The target is the tRNA threonylcarbamoyladenosine biosynthesis protein TsaE from Pseudomonadota.

Target sequence: MADSRDIALPNAAATRSLGARLGAQLATRDVVCIAGNLGAGKTTLARGAIEAWTGQAEEAPSPTFTLVQTYEGPRGELWHVDLYRLQRPEDAWELGLEEAFLEAACIIEWPERLEGQLPRDRLDVKLTAEGEGRRAELTAHGVWRAKLAAI

Starting minibinder sequence: MLRRRRRRRGRNLYIYAERDGRFVPVFALLRLPSGRFLLQRPGRVLRVFRPGDPVSFAGFPPDEQELLREALDEAVAELAAEAAR

Folding the sequences together gives this model.
């Protein structure tokens, strides 16, 4: 069973579609970590997953100071956490993520800001530029090894 | 008089205050599964607290601080009541 997959993303629609496929596979206690440079498509991927989770298109942007947003869907709660603008690394301890990991699905952008605090059971998605599009490298940890093929 | 509005976006409850004829967001409140609350404010100021813990608005204009504490207390009560239903 492969622990990783590479997926070509020729345009933003492909990125959002991958997000939707990830969102369809998410369940409570699942964690998806999305890494990549600014402009790599992390938020587009996350939006696809959120829309699949909620069954509704995402509307207007949240206020810029919001690091944590939550969404209700038929399968329960999903947390979208964007750590790009975290002022201090120690502030990550105050986000309540440990509780979220137990009781919700989580999508985390800029996961490196959490250093060694990521759950062992997770999917890592690394987005990089590839020509005019992007490439997604998916790496499964723990329970995600069994789920990776369905994406 | 500080005019305020409330908005839900996802499970966050946002409080907006009127500034120069526009409503701007001044904080977002989220009830955590444990019953604690996550407060998010401009400048990426974060505070996790339990009901009854003191929360300071010292960075806001002095004439607004009590109204913002009242708005926070109301938001906490609203989210706690929703969780009890």

Every structure and binding effect described here is predicted by computation, not measured.

## Mutant 1: R7Y

R7, in the binder's first strand, has no lasting contact with the target. Once R7Y is adopted, the binder is predicted to bind more tightly, and this mutant becomes the parent, the design that receives further mutations.

Y7 makes no lasting contact either, so the benefit is probably indirect. Binder R9 now lies against target Y71 and binder N12 hydrogen-bonds to target T70, although binder R11 and Y14 give up some contacts.

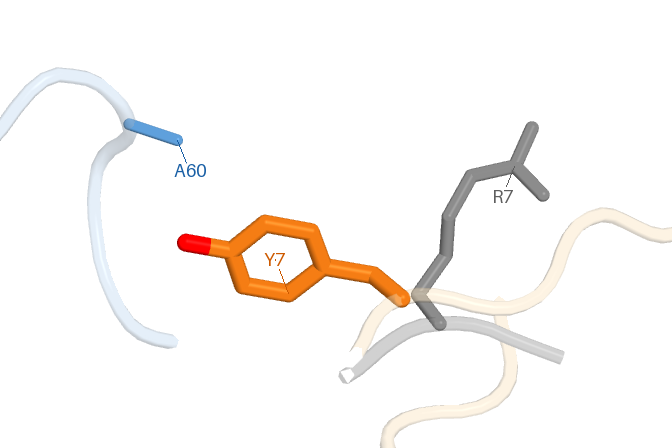
R7Y with target A60, showing the old side chain in gray, the new one in orange and the target in blue. These views use one predicted model apiece and draw its polar contacts as dashes; the text goes by what most predictions agree on, which may be fewer bonds.

## Mutant 2: Y16M and L30T

Binder Y16, in strand 2, grazes target P61 and P63, while L30, in strand 3, rests against target T70. Predicted binding by the Y16M/L30T mutant trails far behind that of the parent.

No reliable bound structure emerges. Smaller side chains may weaken the sheet's packing surface, but the two effects cannot be separated.

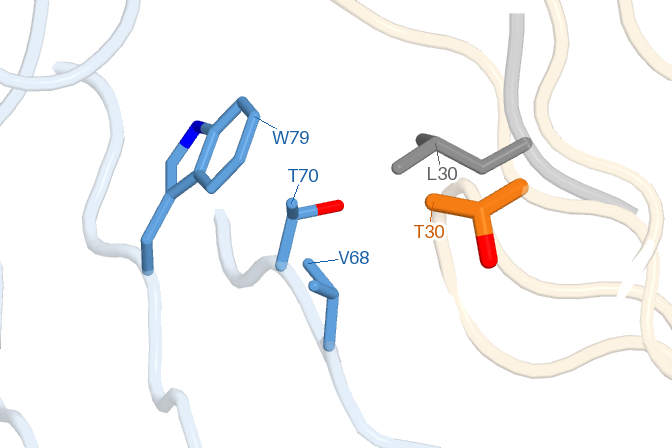
L30T with target V68, T70 and W79.

## Mutant 3: L32D

Binder L32, in strand 3, lightly contacts target W79, E94, L95 and G96. Due to L32D, the predicted interaction is severely undermined.

The binder cannot be placed with confidence. Aspartate probably suits this patch poorly because it brings a negative charge near both hydrophobic side chains and a glutamate.

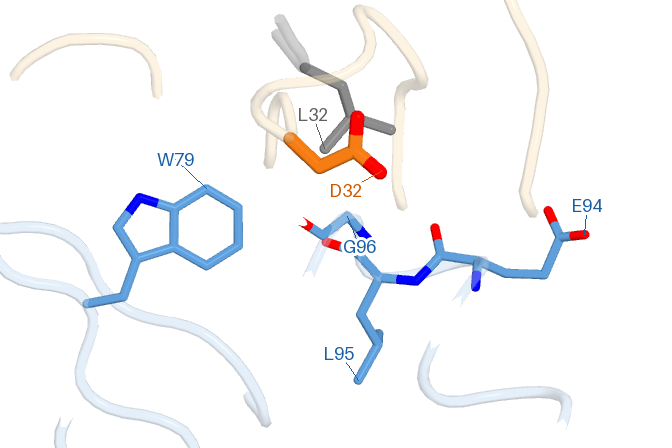
L32D laid onto the parent's pose, with target W79, E94, L95 and G96.

## Mutant 4: P42E

P42 sits in a binder loop against target F65. With P42E in place, the binder is expected to bind far more loosely.

Its bound position becomes uncertain. Proline restricts the backbone and offers a nonpolar ring to an aromatic neighbour, and a flexible, charged glutamate may replace it poorly in this parent.

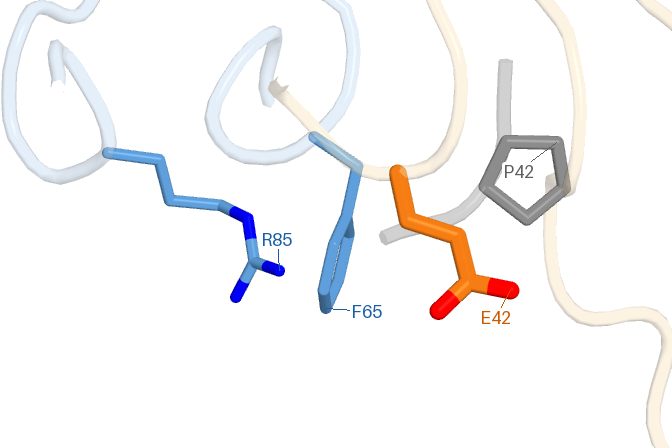
P42E with target F65 and R85.

## Mutant 5: Q40K and P42D

Binder Q40, in strand 4, lies against target F65 and T66 and hydrogen-bonds to the backbone of L67 and V68. Binder P42 also meets target F65. Computed binding by the Q40K/P42D mutant falls far short of the parent's.

The model yields no dependable complex. Lost hydrogen bonds, a loosened loop or both could be responsible.

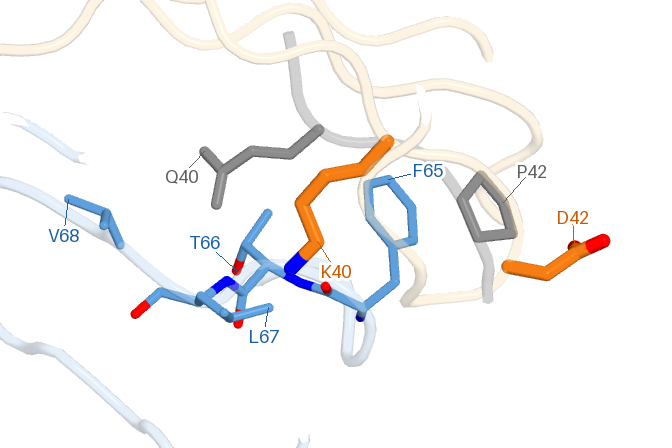
Q40K and P42D laid onto the parent's pose, with target F65, T66, L67 and V68.

## Mutant 6: N12F and Q40L

Binder N12, in strand 2, hydrogen-bonds to target V68 and T70, close to where binder Q40 holds the target backbone. N12F and Q40L together greatly weaken the modelled interaction.

No convincing binding mode remains. Neither new side chain can form hydrogen bonds, so either could leave polar target groups without partners.

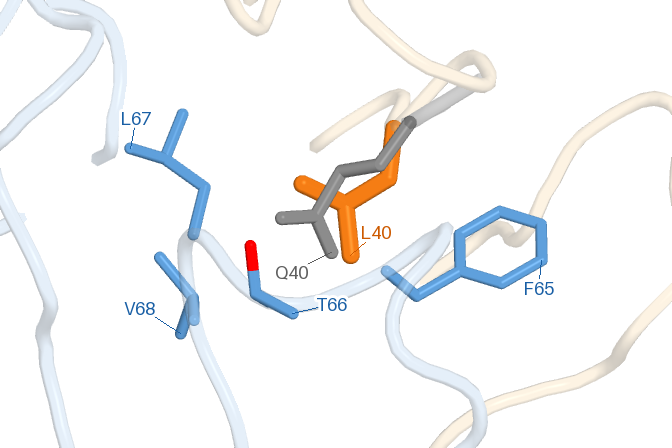
Q40L with target F65, T66, L67 and V68.

## Mutant 7: Q40I and R41K

In the binder's strand 4, Q40 bonds to the target backbone, while R41 only brushes target F65. Once Q40I and R41K are introduced, predicted binding is much looser.

The complex is too uncertain for its contacts to be read. R41K preserves the charge, making Q40I the likelier cause, though the pair does not establish that.

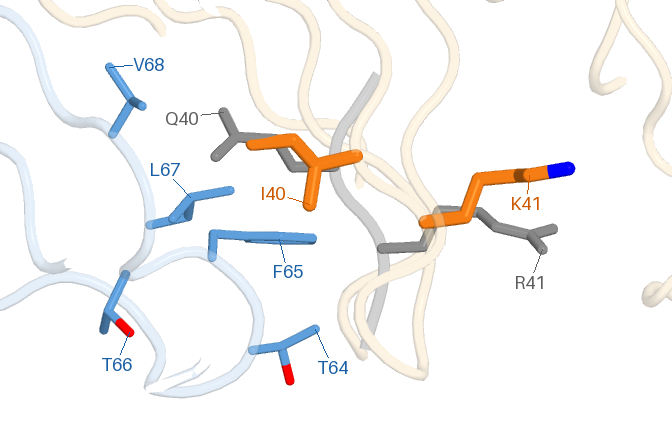
Q40I and R41K with target T64, F65, T66, L67 and V68.

## Mutant 8: P25I and F27V

In the binder's strand 3, P25 nestles against target P63 and F65, and F27 skims that same F65. Binding by the P25I/F27V mutant is predicted to lag far behind the parent's.

No trustworthy pose results. The two branched side chains may reshape the surface that receives the target's rings, but their separate roles are unknown.

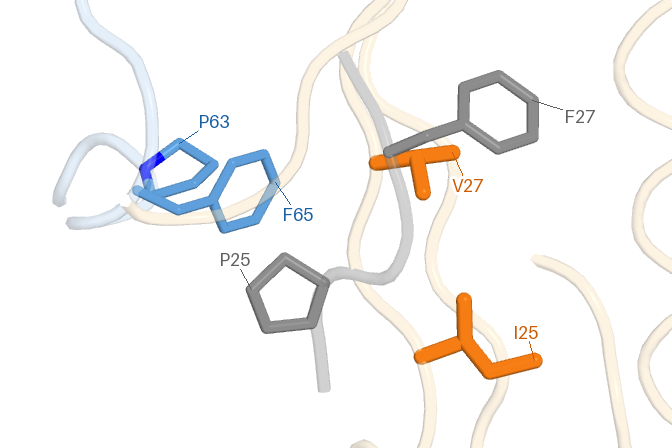
P25I and F27V laid onto the parent's pose, with target P63 and F65.

## Mutant 9: Q40L

Q40L now appears alone, replacing the binder amide that bonds to the backbone of target L67 and V68. Due to this mutation, the computed interaction is badly undermined.

The binder finds no well-defined position, so Q40L is damaging even without N12F. Leucine is close to glutamine in size, which suggests that hydrogen bonding matters more here than filling space.

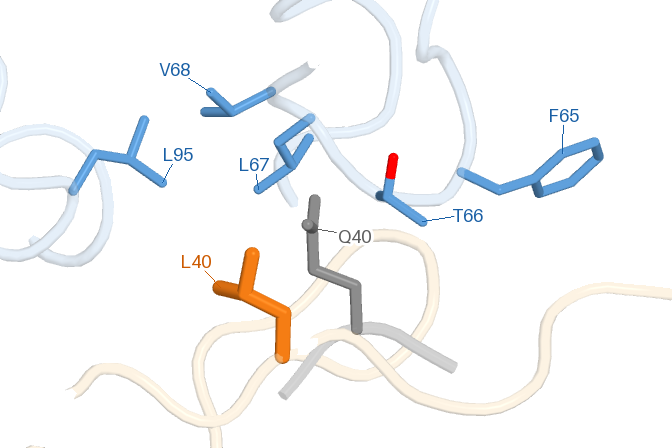
Q40L with target F65, T66, L67, V68 and L95.

## Mutant 10: N12Q

Binder N12 hydrogen-bonds to the backbone of target V68 and T70, and to the T70 side chain. Once N12Q is adopted, the binder is predicted to hold the target more tightly. This mutant is the new parent.

Q12 keeps the bond to target V68 and uses its own backbone to bond to T70. Binder R9 gains a backbone bond to target T70, and binder L32 and S34 gain contacts with target E99. The extra methylene may let the sheet settle better while the amide still reaches its partner.

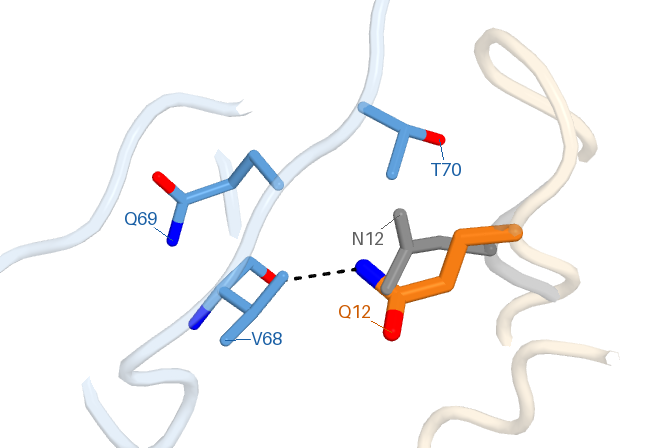
N12Q with target V68, Q69 and T70.

## Mutant 11: P42E

P42E returns in the parent carrying Q12, again replacing the loop proline that leans on target F65. Predicted binding by this mutant trails that of the parent.

Binder E42 and G43 form backbone bonds with the backbone of target F65, but binder R9, P25 and L32 lose contact with target S62, P63 and E99, respectively. The local gain seems to cost fit elsewhere.

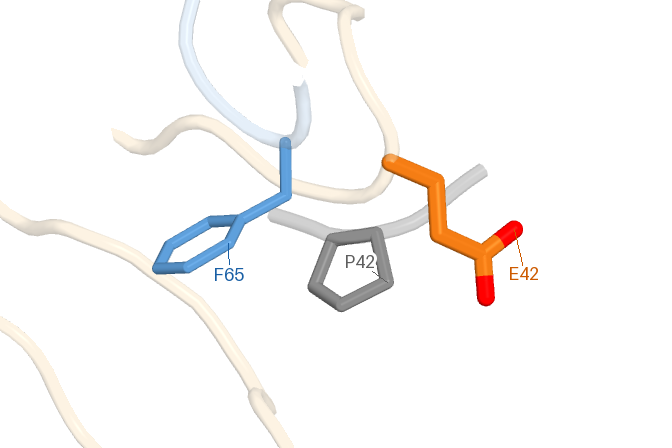
P42E with target F65.

## Mutant 12: Q40K

Binder Q40 still meets target F65 and T66 and the backbone of L67 and V68. Owing to Q40K alone, the modelled interaction is sharply weakened.

No credible complex forms. Lysine can donate hydrogen bonds but cannot accept them, so this result and Q40L together suggest that the site needs an amide's ability to do both.

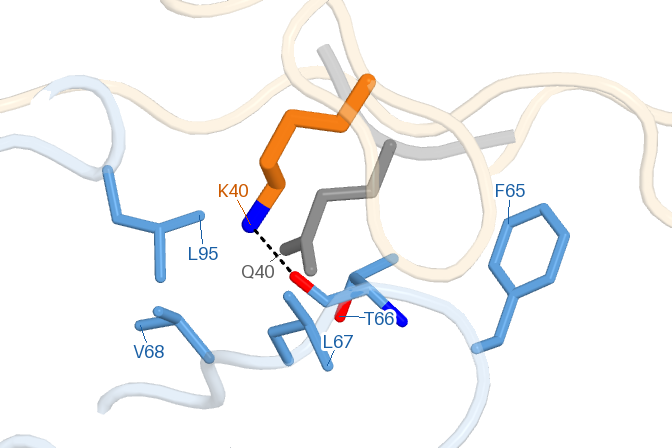
Q40K with target F65, T66, L67, V68 and L95.

## Mutant 13: F27Y and R41V

Binder F27 and R41, on strands 3 and 4, make only glancing contact with target F65. With F27Y and R41V installed, the binder is expected to bind much more loosely.

Both replacements remain marginal to the interface. Binder L30 gains packing with target V68, while Q40 loses it with target F65 and L46 with target L95. A shifted sheet is plausible, but the contacts hardly explain so large a drop.

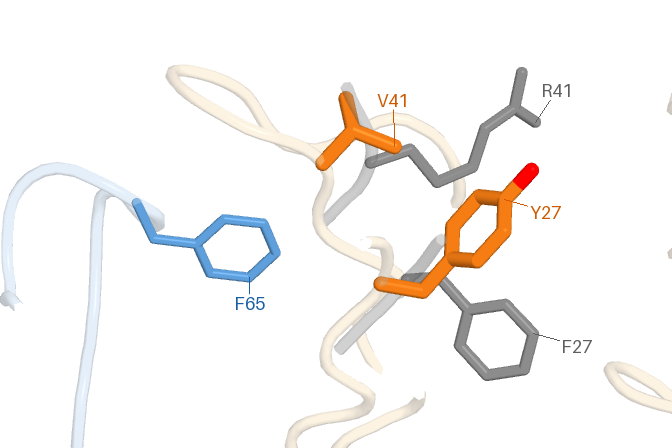
R41V and F27Y with target F65.

## Mutant 14: R9Q

Binder R9, in strand 1, forms a salt bridge with target E58, hydrogen-bonds to A60, S62 and T70, and lies against Y71. Predicted binding by the R9Q mutant resembles that of the parent, which is kept.

Q9 retains the contacts with target S62, T70 and Y71. The salt bridge and the bond to A60 therefore seem dispensable.

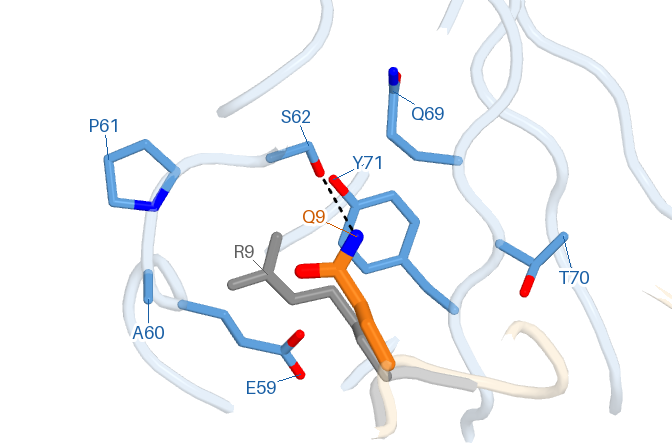
R9Q with target E59, A60, P61, S62, Q69, T70 and Y71.

## Mutant 15: P42E and L46P

In the binder loop after strand 4, P42 touches target F65 and L46 touches target L95. Due to P42E and L46P, the predicted interaction is reinforced, and both pass into the new parent.

E42 and P46 keep those partners, and binder R9 gains packing with target A60. P42E alone sets the same parent back, so L46P makes the difference, at least alongside E42. The new proline may restore loop rigidity lost at position 42.

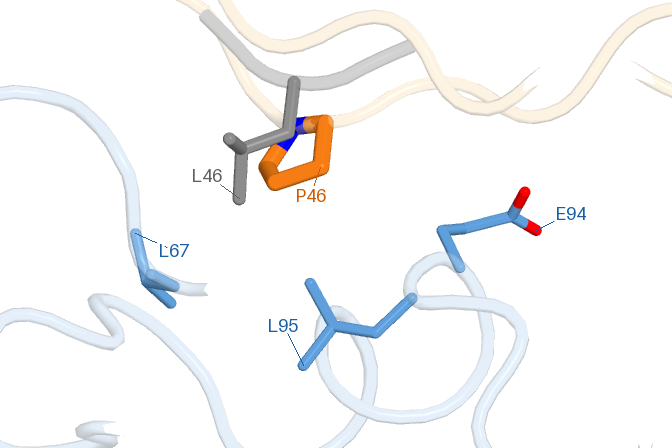
L46P with target L67, E94 and L95.

## Mutant 16: P33S

Binder P33, in the loop after strand 3, rests on the target's helical residues E99 and E103. Once P33S is made, the binder is predicted to bind far more loosely.

S33 hydrogen-bonds to target E103, but binder R9 loses contacts with target A60 and T70. A more flexible loop may let the sheet slip.

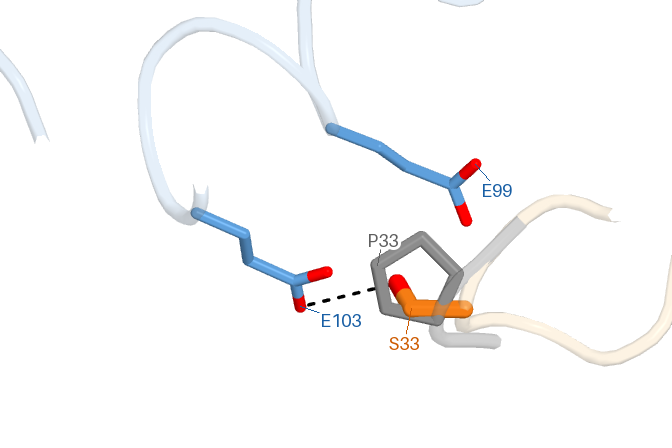
P33S with target E99 and E103.

## Mutant 17: G10R

G10, in a binder loop, pairs backbone to backbone with target T70. Computed binding by the G10R mutant falls far below the parent's.

R10 lies against target E72, but the pairing disappears, as do bonds from binder R9 to target A60 and T70. New contacts from binder Q12 to T70 apparently do not compensate. Glycine probably permits a backbone shape that arginine resists.

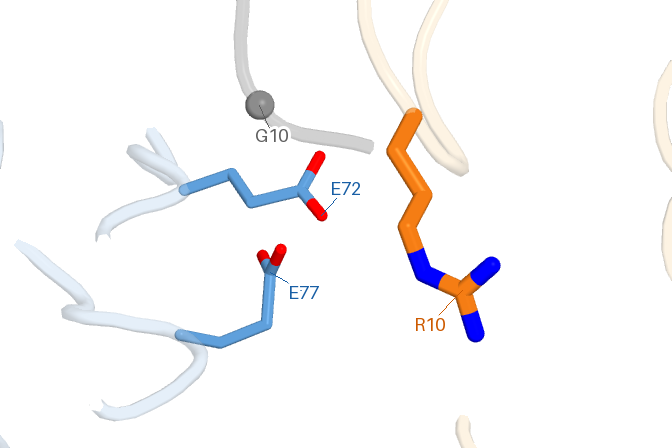
G10R with target E72 and E77, the parent laid onto the new pose.

## Mutant 18: P33V and E42F

In separate binder loops, P33 contacts target E99 and E103, and E42 contacts target F65. Through P33V and E42F, the predicted interaction is heavily undermined.

V33 touches target E103 and bonds through its backbone to E99, while F42 still meets target F65. Binder R9 again loses contacts with target A60 and T70. This echoes P33S and hints at the missing proline, though E42F may contribute.

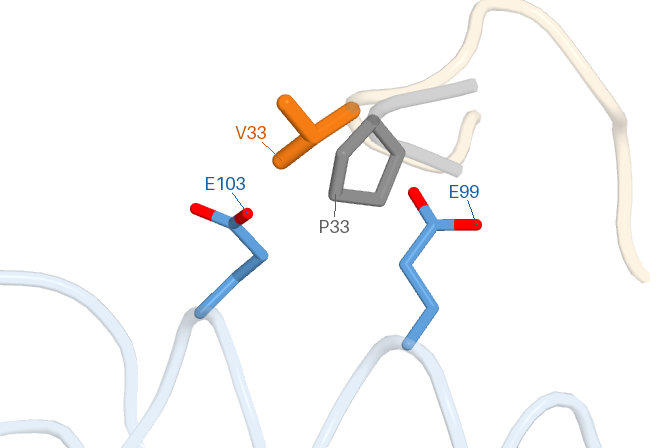
P33V with target E99 and E103.

## Mutant 19: P33R

P33R puts a positive charge where the binder's proline meets target E99 and E103. With this mutation, the binder is expected to hold the target much more loosely.

R33 forms a salt bridge with target E103, and binder R11 gains one with target E99, yet binder R9 again loses bonds to target A60 and T70. Complementary charge seems unable to replace the loop shape that proline sets.

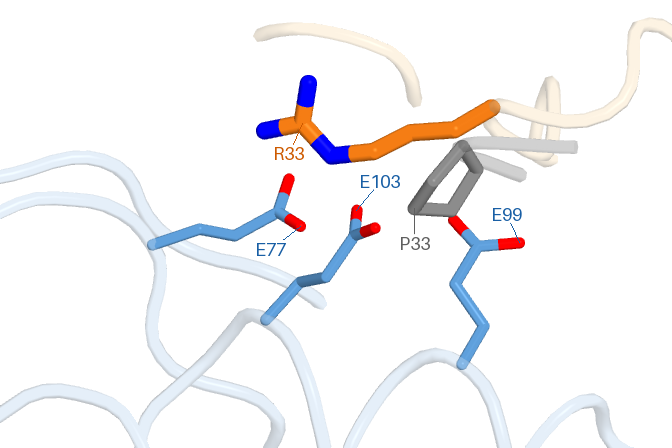
P33R with target E77, E99 and E103.

## What TsaE wants from a binder

The best design is mutant 15, which carries R7Y, N12Q, P42E and L46P and is predicted to bind far better than the starting design.

Final sequence: MLRRRRYRRGRQLYIYAERDGRFVPVFALLRLPSGRFLLQREGRVPRVFRPGDPVSFAGFPPDEQELLREALDEAVAELAAEAAR

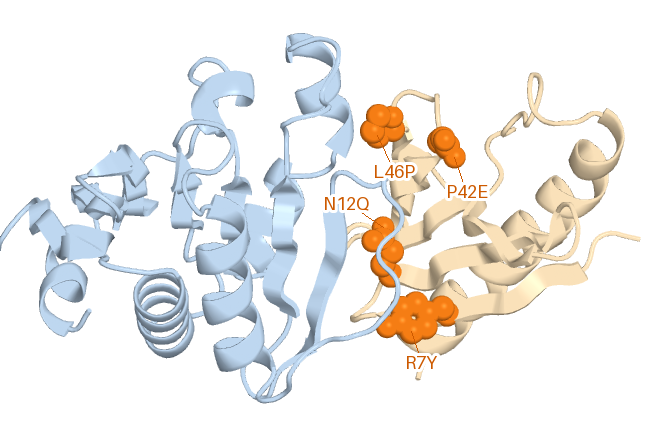
The final complex, with the target in pale blue, the binder in pale orange and the side chains that differ from the start as orange spheres.

The predictions favor hydrogen bonds along the target's L67 to T70 stretch, supplied by binder glutamines at 12 and 40 and by the backbone around G10. Around these, they favor nonpolar packing: binder P25 against target P63 and F65, L30 and L32 against target W79, and L38 and P46 against target L95. Binder R11 pairs with target E77 and R36 with target E98 and E99, though neither arginine, nor L38, is tested by mutation. Tyrosine is preferred to arginine at binder position 7, and position 9 accepts arginine or glutamine.

In the binder, the predictions argue against replacing Q40, G10 or P33, placing an acid at 32, or introducing E42 without P46. They favor preserving loop shape over adding a local hydrogen bond or salt bridge that disturbs the rest of the interface.